# Editing a minibinder against a Thiotrichales nucleotidyltransferase domain

The target is a polymerase beta nucleotidyltransferase domain-containing protein from Thiotrichales, or possibly one domain of it: MMNTETILTQLKQFKQQYAQQYHLKSLGIFGSHARHQATSSSDIDIFFETDTPNLLTTARLQQELTELLHCRVDLIRLRPSMNPKLKAHIISEAIYV

The starting design is a helical minibinder of 89 residues: SDRDEIIKFIILDKLEEKIYLLRRLRRKARKKKISPKEVKRALKAFRKHVDSPERTIESLDDDDGGLKFLREILTVVKELFEEIEKDFD

The two are predicted to dock like this:
């Protein structure tokens, strides 16, 4: 199981290389990996921000992150219109890269 | 539980985002801002690579009406996907 430090290192490198391609304003983790409570079956909860949301780029981002991390990725776009309690929850756990 | 409620909010958010992205794709396709080939490519990528919440919904044990609502929204996502697929077949 990949630990949180390794996940963050890989995501930081991914952001440095691909932020312009995916129009990433932010990238980070939340959930069990951010809380250091992940099990070997845990998905990696990833959040991102973009000003150009697009179905194809979102699907490709998920594919590339899954390949990078060798684990299923739950991808959530942070945005002003999302449920404010959910947004507050994610931000309370967030580790940005 | 509070944990189960957060998981339900996450699932709802993911389903709403799928609807948003599918509607955006359909709007661009109807305005001919993307080709039918691009629509088919986007739908194929969506089916292959975008997370399906079905497993998470099935793993939740708390059913006070919230899970029924989530399943209904999942049906809306599937119907919207199929509608676009048929329109640009």
């Amino acid at each position: 199981m990949m630990n949180t430090e390794t996940i963050l290192t890989q995501l930081k490198q991914f952001k440095q290389q691909y932020a312009q391609q995916y129009h990433l304003k932010s990238l980070g983790i939340f959930g069990s990996h951010a809380r250091h409570q992940a099990t070997s079956s845990s998905d990696i909860d990833i959040f991102f921000e973009t000003d150009t949301p697009n179905l194809l780029t979102t699907a490709r981002l998920q594919q590339e992150l899954t390949e990078l991390l060798h684990c299923r990725v739950d991808l959530i776009r942070l945005r002003p219109s999302m449920n404010p309690k959910l947004k507050a929850h994610i931000i309370s756990e967030a580790i940005y890269v | 539980s509070d944990r189960d409620e957060i998981i339900k909010f996450i699932i709802l958010d993911k389903l709403e985002e799928k609807i948003y992205l599918l509607r955006r794709l359909r709007r661009k396709a109807r305005k001919k801002k993307i080709s039918p080939k691009e629509v088919k490519r986007a739908l194929k990528a969506f089916r292959k690579h975008v997370d399906s919440p079905e497993r998470t919904i099935e793993s939740l044990d708390d059913d006070d009406g919230g899970l029924k609502f989530l399943r209904e929204i999942l049906t809306v996502v599937k119907e919207l996907f199929e509608e676009i697929e048929k329109d640009f077949d």

The target site has a largely nonpolar patch around Pro53, Leu55 and Ala59, a charged stretch with Asp74, Arg77 and Arg79, and a helical surface bearing Leu86 and His89. The binder's first helix reaches all three, while its second lies against the nonpolar patch. All structures and binding outcomes here are computed predictions, not laboratory measurements.

Design 1. For the Leu22Ile and Arg41Ala variant, predicted affinity declines sharply. In the starting design, binder Leu22 rests against target Leu55, while binder Arg41 only grazes target Leu56. The variant cannot be placed reliably on the target. Isoleucine's branch near the backbone may fit poorly beside Leu55, though either edit could be responsible.

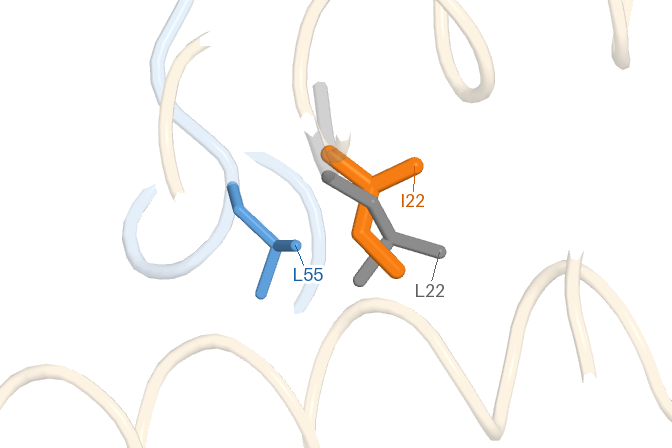
Leu22Ile overlaid on the earlier pose beside target Leu55, with the old side chain gray, the new one orange and the target blue. Here and below, any dashes link polar atoms that lie close in one sampled model; the description keeps to bonds found in a majority of the models.

Design 2. Were the binder to take on Leu12Arg and Asp13Ser, the expected result would be essentially unchanged binding. Position 12 makes no lasting contact either way. Binder Asp13 forms a salt bridge with target Arg79 and touches Leu86, whereas serine hydrogen-bonds to Arg79 and binder Glu17 now packs against that arginine. These contacts may compensate for the lost charge pair. The starting design remains the running best.

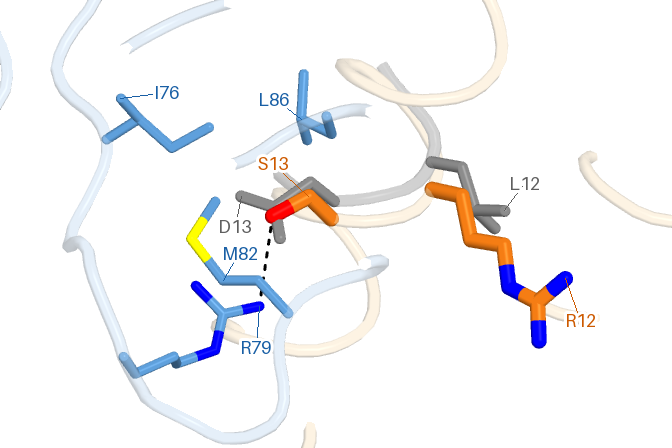
Asp13Ser and Leu12Arg, with target Ile76, Arg79, Met82 and Leu86.

Design 3. What Leu25Phe produces is much tighter predicted binding. The leucine had no stable contact, but the phenylalanine reaches target Leu55, and binder Ala42 gains contact with target Leu56. The larger ring probably buries more of the nonpolar patch. This becomes the running best.

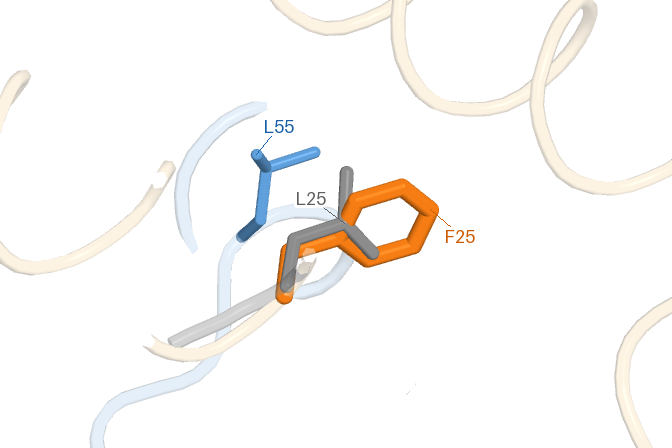
Leu25Phe beside target Leu55.

Design 4. The Phe25Asn and Ala45Leu variant is predicted to associate far less readily than the running best. No dependable pose emerges. A small polar asparagine would be a poor replacement for the ring against target Leu55, and leucine may crowd target Ala59, which binder Ala45 only brushes.

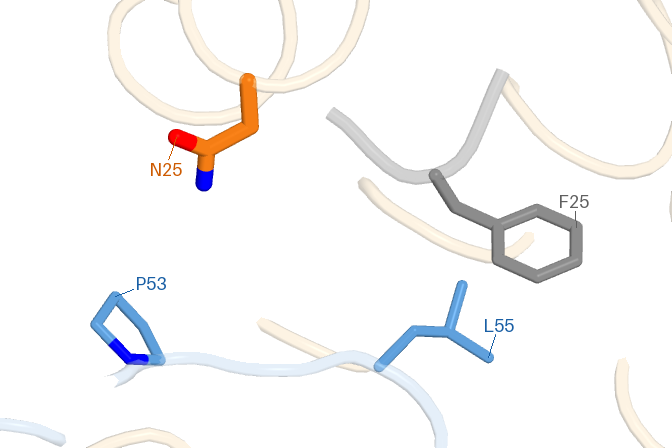
Phe25Asn overlaid on the earlier pose, with target Pro53 and Leu55.

Design 5. Given Arg24Phe and Phe46Val, modelled binding drops steeply. Binder Arg24 had hydrogen-bonded to the backbone of target Pro53, and binder Phe46 had leaned on target Leu55. The variant's placement is uncertain, but a phenylalanine side chain cannot donate that bond, and valine has much less reach than the ring it replaces.

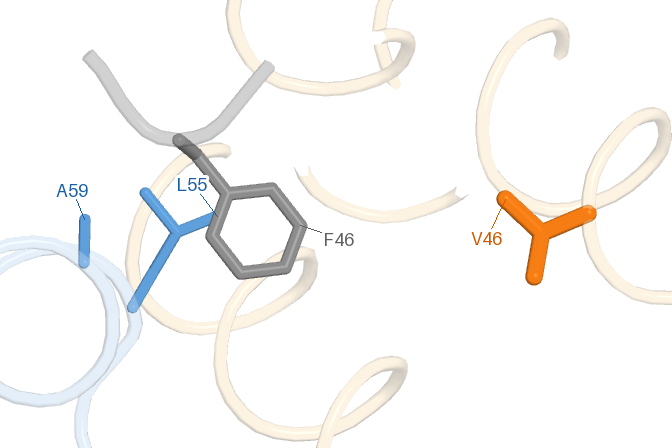
Phe46Val overlaid on the earlier pose, with target Leu55 and Ala59.

Design 6. Set against the running best, the Ile6Met and Leu21Gln variant is far inferior in predicted binding. Binder Ile6 had met target His89, while binder Leu21 sat against target Pro53, Asn54 and Thr58. Putting a polar amide in that packed position may be costly, but there is no trustworthy pose, and the edits cannot be separated.

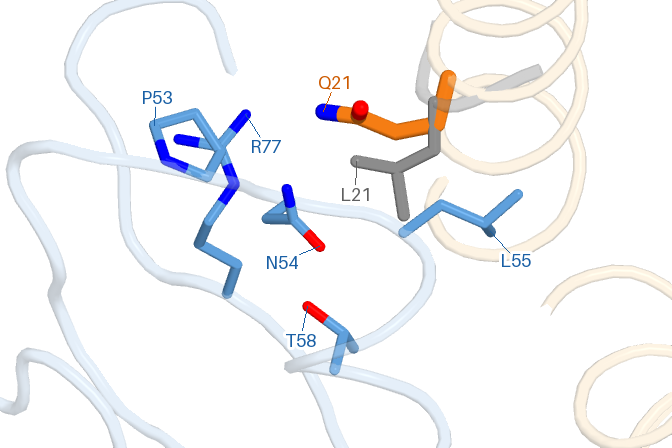
Leu21Gln with target Pro53, Asn54, Leu55, Thr58 and Arg77.

Design 7. For the His49Phe variant, computed affinity falls a long way. His49, on the binder's second helix, lies against target Ala59, Gln62 and Gln63 and hydrogen-bonds to Gln63. The variant finds no convincing pose, suggesting that this partly polar surface suits histidine better than a larger, nonpolar ring.

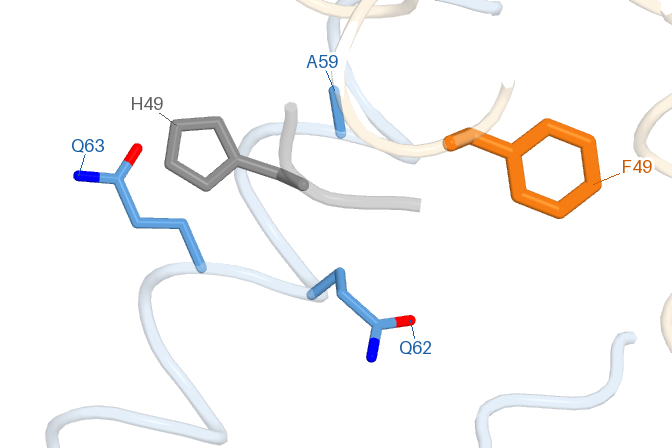
His49Phe overlaid on the earlier pose, with target Ala59, Gln62 and Gln63.

Design 8. Were the binder to adopt Arg24Gln and Val50Phe, predicted binding would stay about level. Glutamine keeps the bond to the target's Pro53 backbone, while binder loop position 50 loses its packing against target Thr58 and Ala59. Binder His49 moves its hydrogen bond from target Gln63 to Gln62, and binder Ser52 gains one to target Asp74, perhaps offsetting the loss. Neither edit is kept.

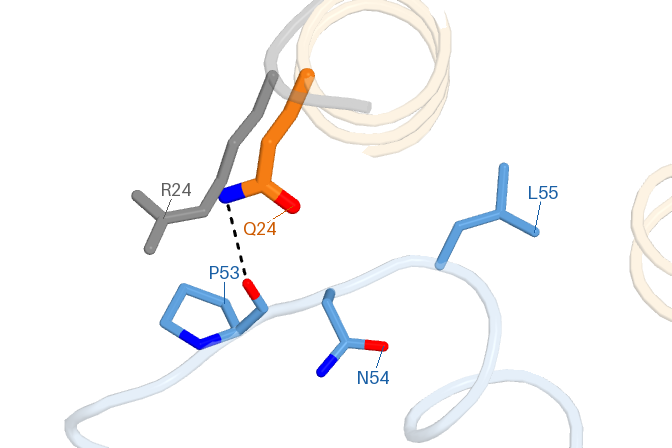
Arg24Gln with target Pro53, Asn54 and Leu55.

Design 9. What Phe9Lys and Ala45Gly produce is much weaker modelled binding. Binder Phe9 had covered target Asn83 and Leu86, while binder Ala45 scarcely reached target Ala59. The new contacts cannot be read with confidence. Lysine may sit badly against Leu86, and glycine may loosen the binder's second helix.

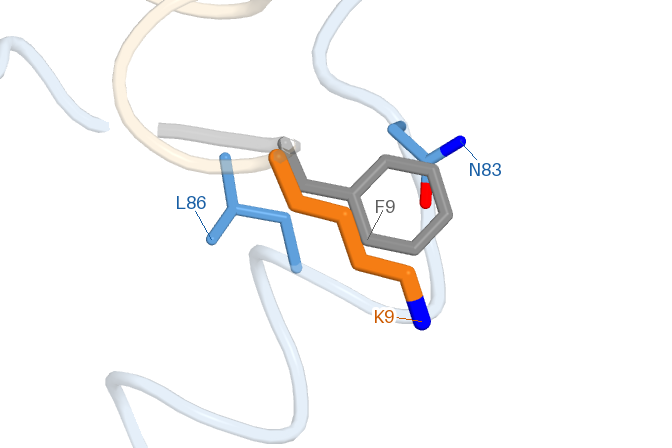
Phe9Lys overlaid on the earlier pose, with target Asn83 and Leu86.

Design 10. Given Phe25His and Val50Ile, predicted binding drops heavily. No reliable complex results. Histidine offers target Leu55 a more polar ring than phenylalanine does, and isoleucine adds bulk where valine met target Thr58 and Ala59. Either might disturb the packing.

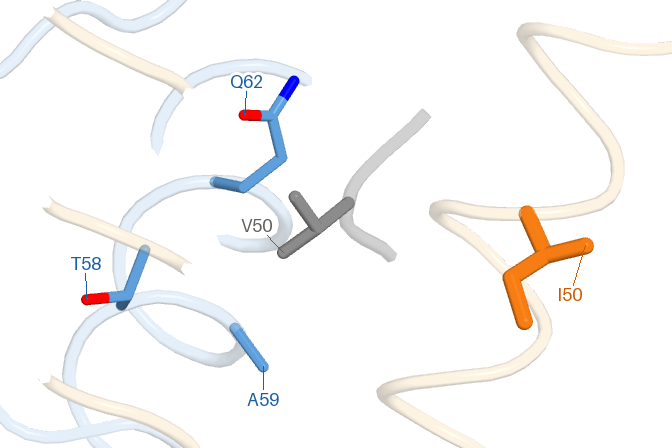
Val50Ile overlaid on the earlier pose, with target Thr58, Ala59 and Gln62.

Design 11. Compared with the running best, the Phe9Leu and Leu21Phe variant has inferior computed binding. Binder Leu9 keeps target Leu86 and exchanges Asn83 for Lys85. Binder Phe21 keeps target Pro53 and Asn54 and exchanges Thr58 for Leu55. Binder Tyr20 and Leu22 lose target Pro53 and Leu55 respectively, so the new ring may be displacing its neighbors.

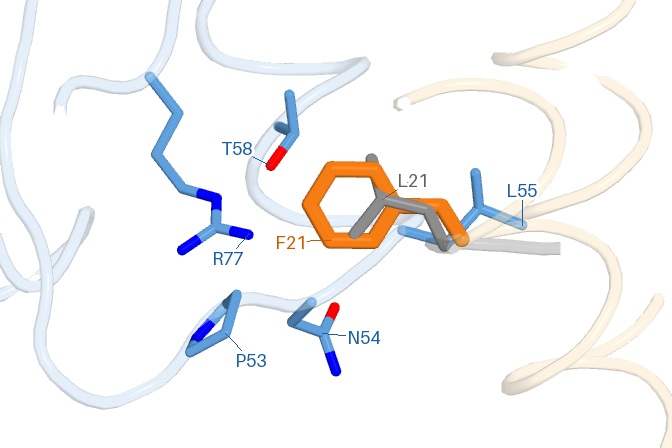
Leu21Phe with target Pro53, Asn54, Leu55, Thr58 and Arg77.

Design 12. For the Phe9Leu and Asp64Ser variant, predicted affinity improves. Binder Leu9 retains target Asn83 and Leu86 and adds Lys85, which binder Glu5 now touches too. Binder loop position 64 has no persistent contact before or after, although an indirect effect is possible. The result points to Leu21Phe as the likelier liability in design 11. Both edits enter the running best.

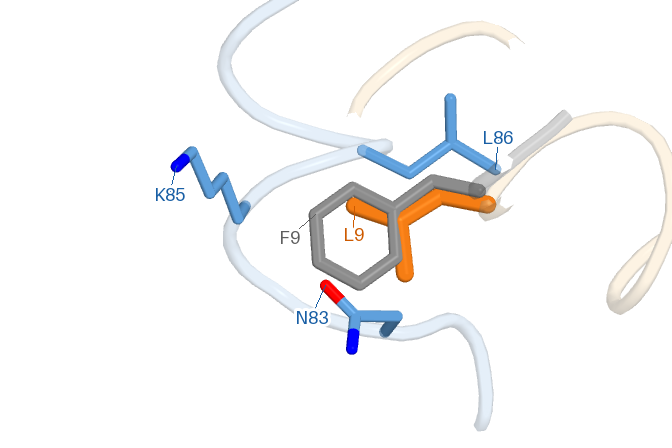
Phe9Leu with target Asn83, Lys85 and Leu86.

Design 13. Were the binder to take on Phe25Ser and Phe46Ala, a large loss of binding would be expected. Both small residues still touch target Leu55, but position 46 loses target Ala59, binder His49 leaves target Gln63, and binder Arg41 approaches the like charge of target Arg60. Removing the rings probably leaves much less nonpolar surface buried.

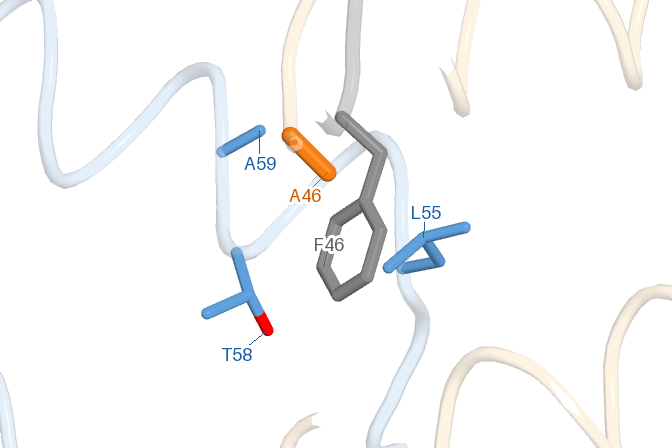
Phe46Ala with target Leu55, Thr58 and Ala59.

Design 14. Glu17Asp and Phe46Leu together produce far weaker predicted binding. Aspartate preserves the salt bridges to target Arg77 and Arg79, and leucine still meets target Leu55 and Ala59, so the direct contacts explain little. Shorter side chains may shift the binder, since its Glu5, Ile10 and His49 lose their packing against target Lys85, Ile76 and Ala59 respectively.

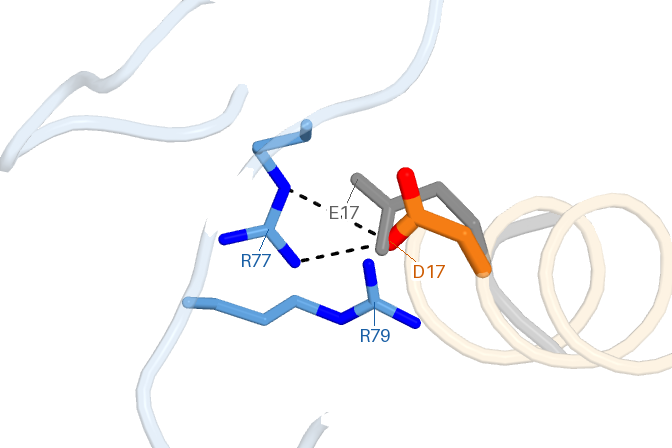
Glu17Asp with target Arg77 and Arg79.

Design 15. Given Leu22Tyr and Thr56Lys, computed binding drops. Position 56, on the binder's third helix, goes from no regular contact to salt bridges with target Asp45 and Asp74, and binder Arg55 pairs with target Asp43. However, binder Tyr22 only skims target Leu55, binder Val50 loses target Thr58 and Ala59, and binder His49 loses its bond to target Gln63. These losses apparently outweigh the new charge pairs.

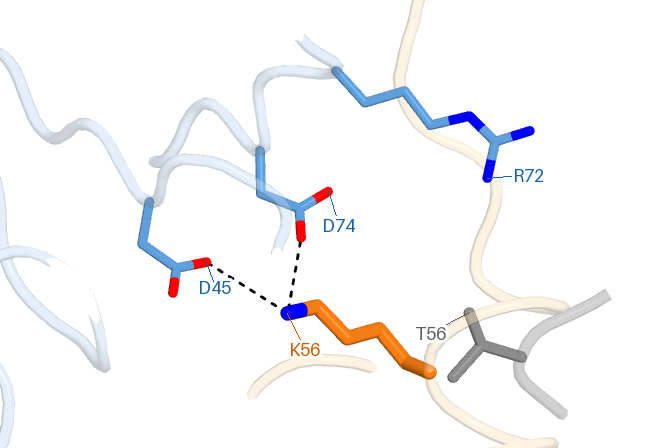
Thr56Lys with target Asp45, Arg72 and Asp74.

Design 16. Set against the running best, the Ile10Arg and Phe46Tyr variant is superior in predicted binding. Where binder Ile10 touched target Ile76, arginine lies along target Phe30 and Leu86 and forms salt bridges with Asp45 and Asp74. Its long stem and charged tip seem suited to this mixed surface. Binder Tyr46 keeps target Leu55 and Ala59 and adds Thr58, while binder Asp2 pairs with target Lys85. Either edit could supply the gain, and both are kept.

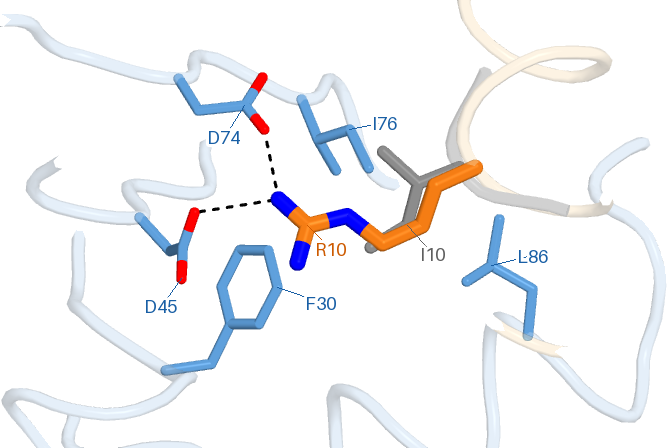
Ile10Arg with target Phe30, Asp45, Asp74, Ile76 and Leu86.

Design 16 is the overall best, carrying Phe9Leu, Ile10Arg, Leu25Phe, Phe46Tyr and Asp64Ser. Its interface is modelled with confidence, and it is predicted to bind far better than the start: SDRDEIIKLRILDKLEEKIYLLRRFRRKARKKKISPKEVKRALKAYRKHVDSPERTIESLDDDSGGLKFLREILTVVKELFEEIEKDFD

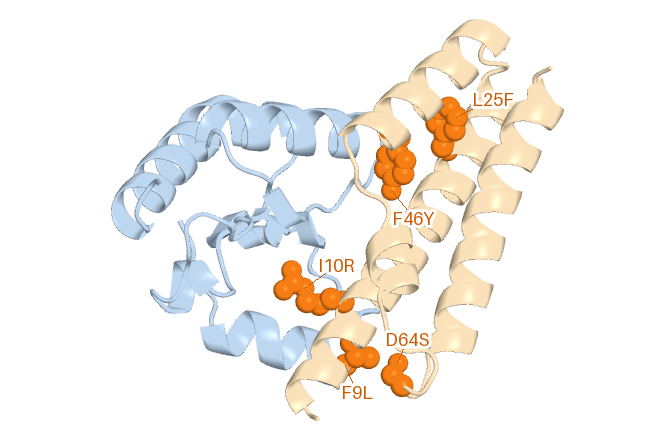
The whole final complex, with the target pale blue, the binder pale orange and side chains that differ from the start as orange spheres.

The predictions favor a binder that surrounds target Leu55 with leucines at binder positions 21 and 22, phenylalanine at 25 and an aromatic ring at 46. Phe25 has the clearest support, along with keeping binder His49 beside the target's glutamines. Along the binder's first helix, the favored design sets Leu9 against target Leu86, Arg10 and Lys14 against the target's aspartates, and Asp13 and Glu17 against its arginines. Serine at 13 and glutamine in place of Arg24 appear tolerable, each keeping a polar contact.

The predictions disfavor small or polar residues at 25, smaller nonaromatic ones at 46, phenylalanine at 49 and bulky rings at 21 or 22, although most of that evidence comes from paired edits. They also caution against gaining salt bridges at the expense of packing on the nonpolar patch.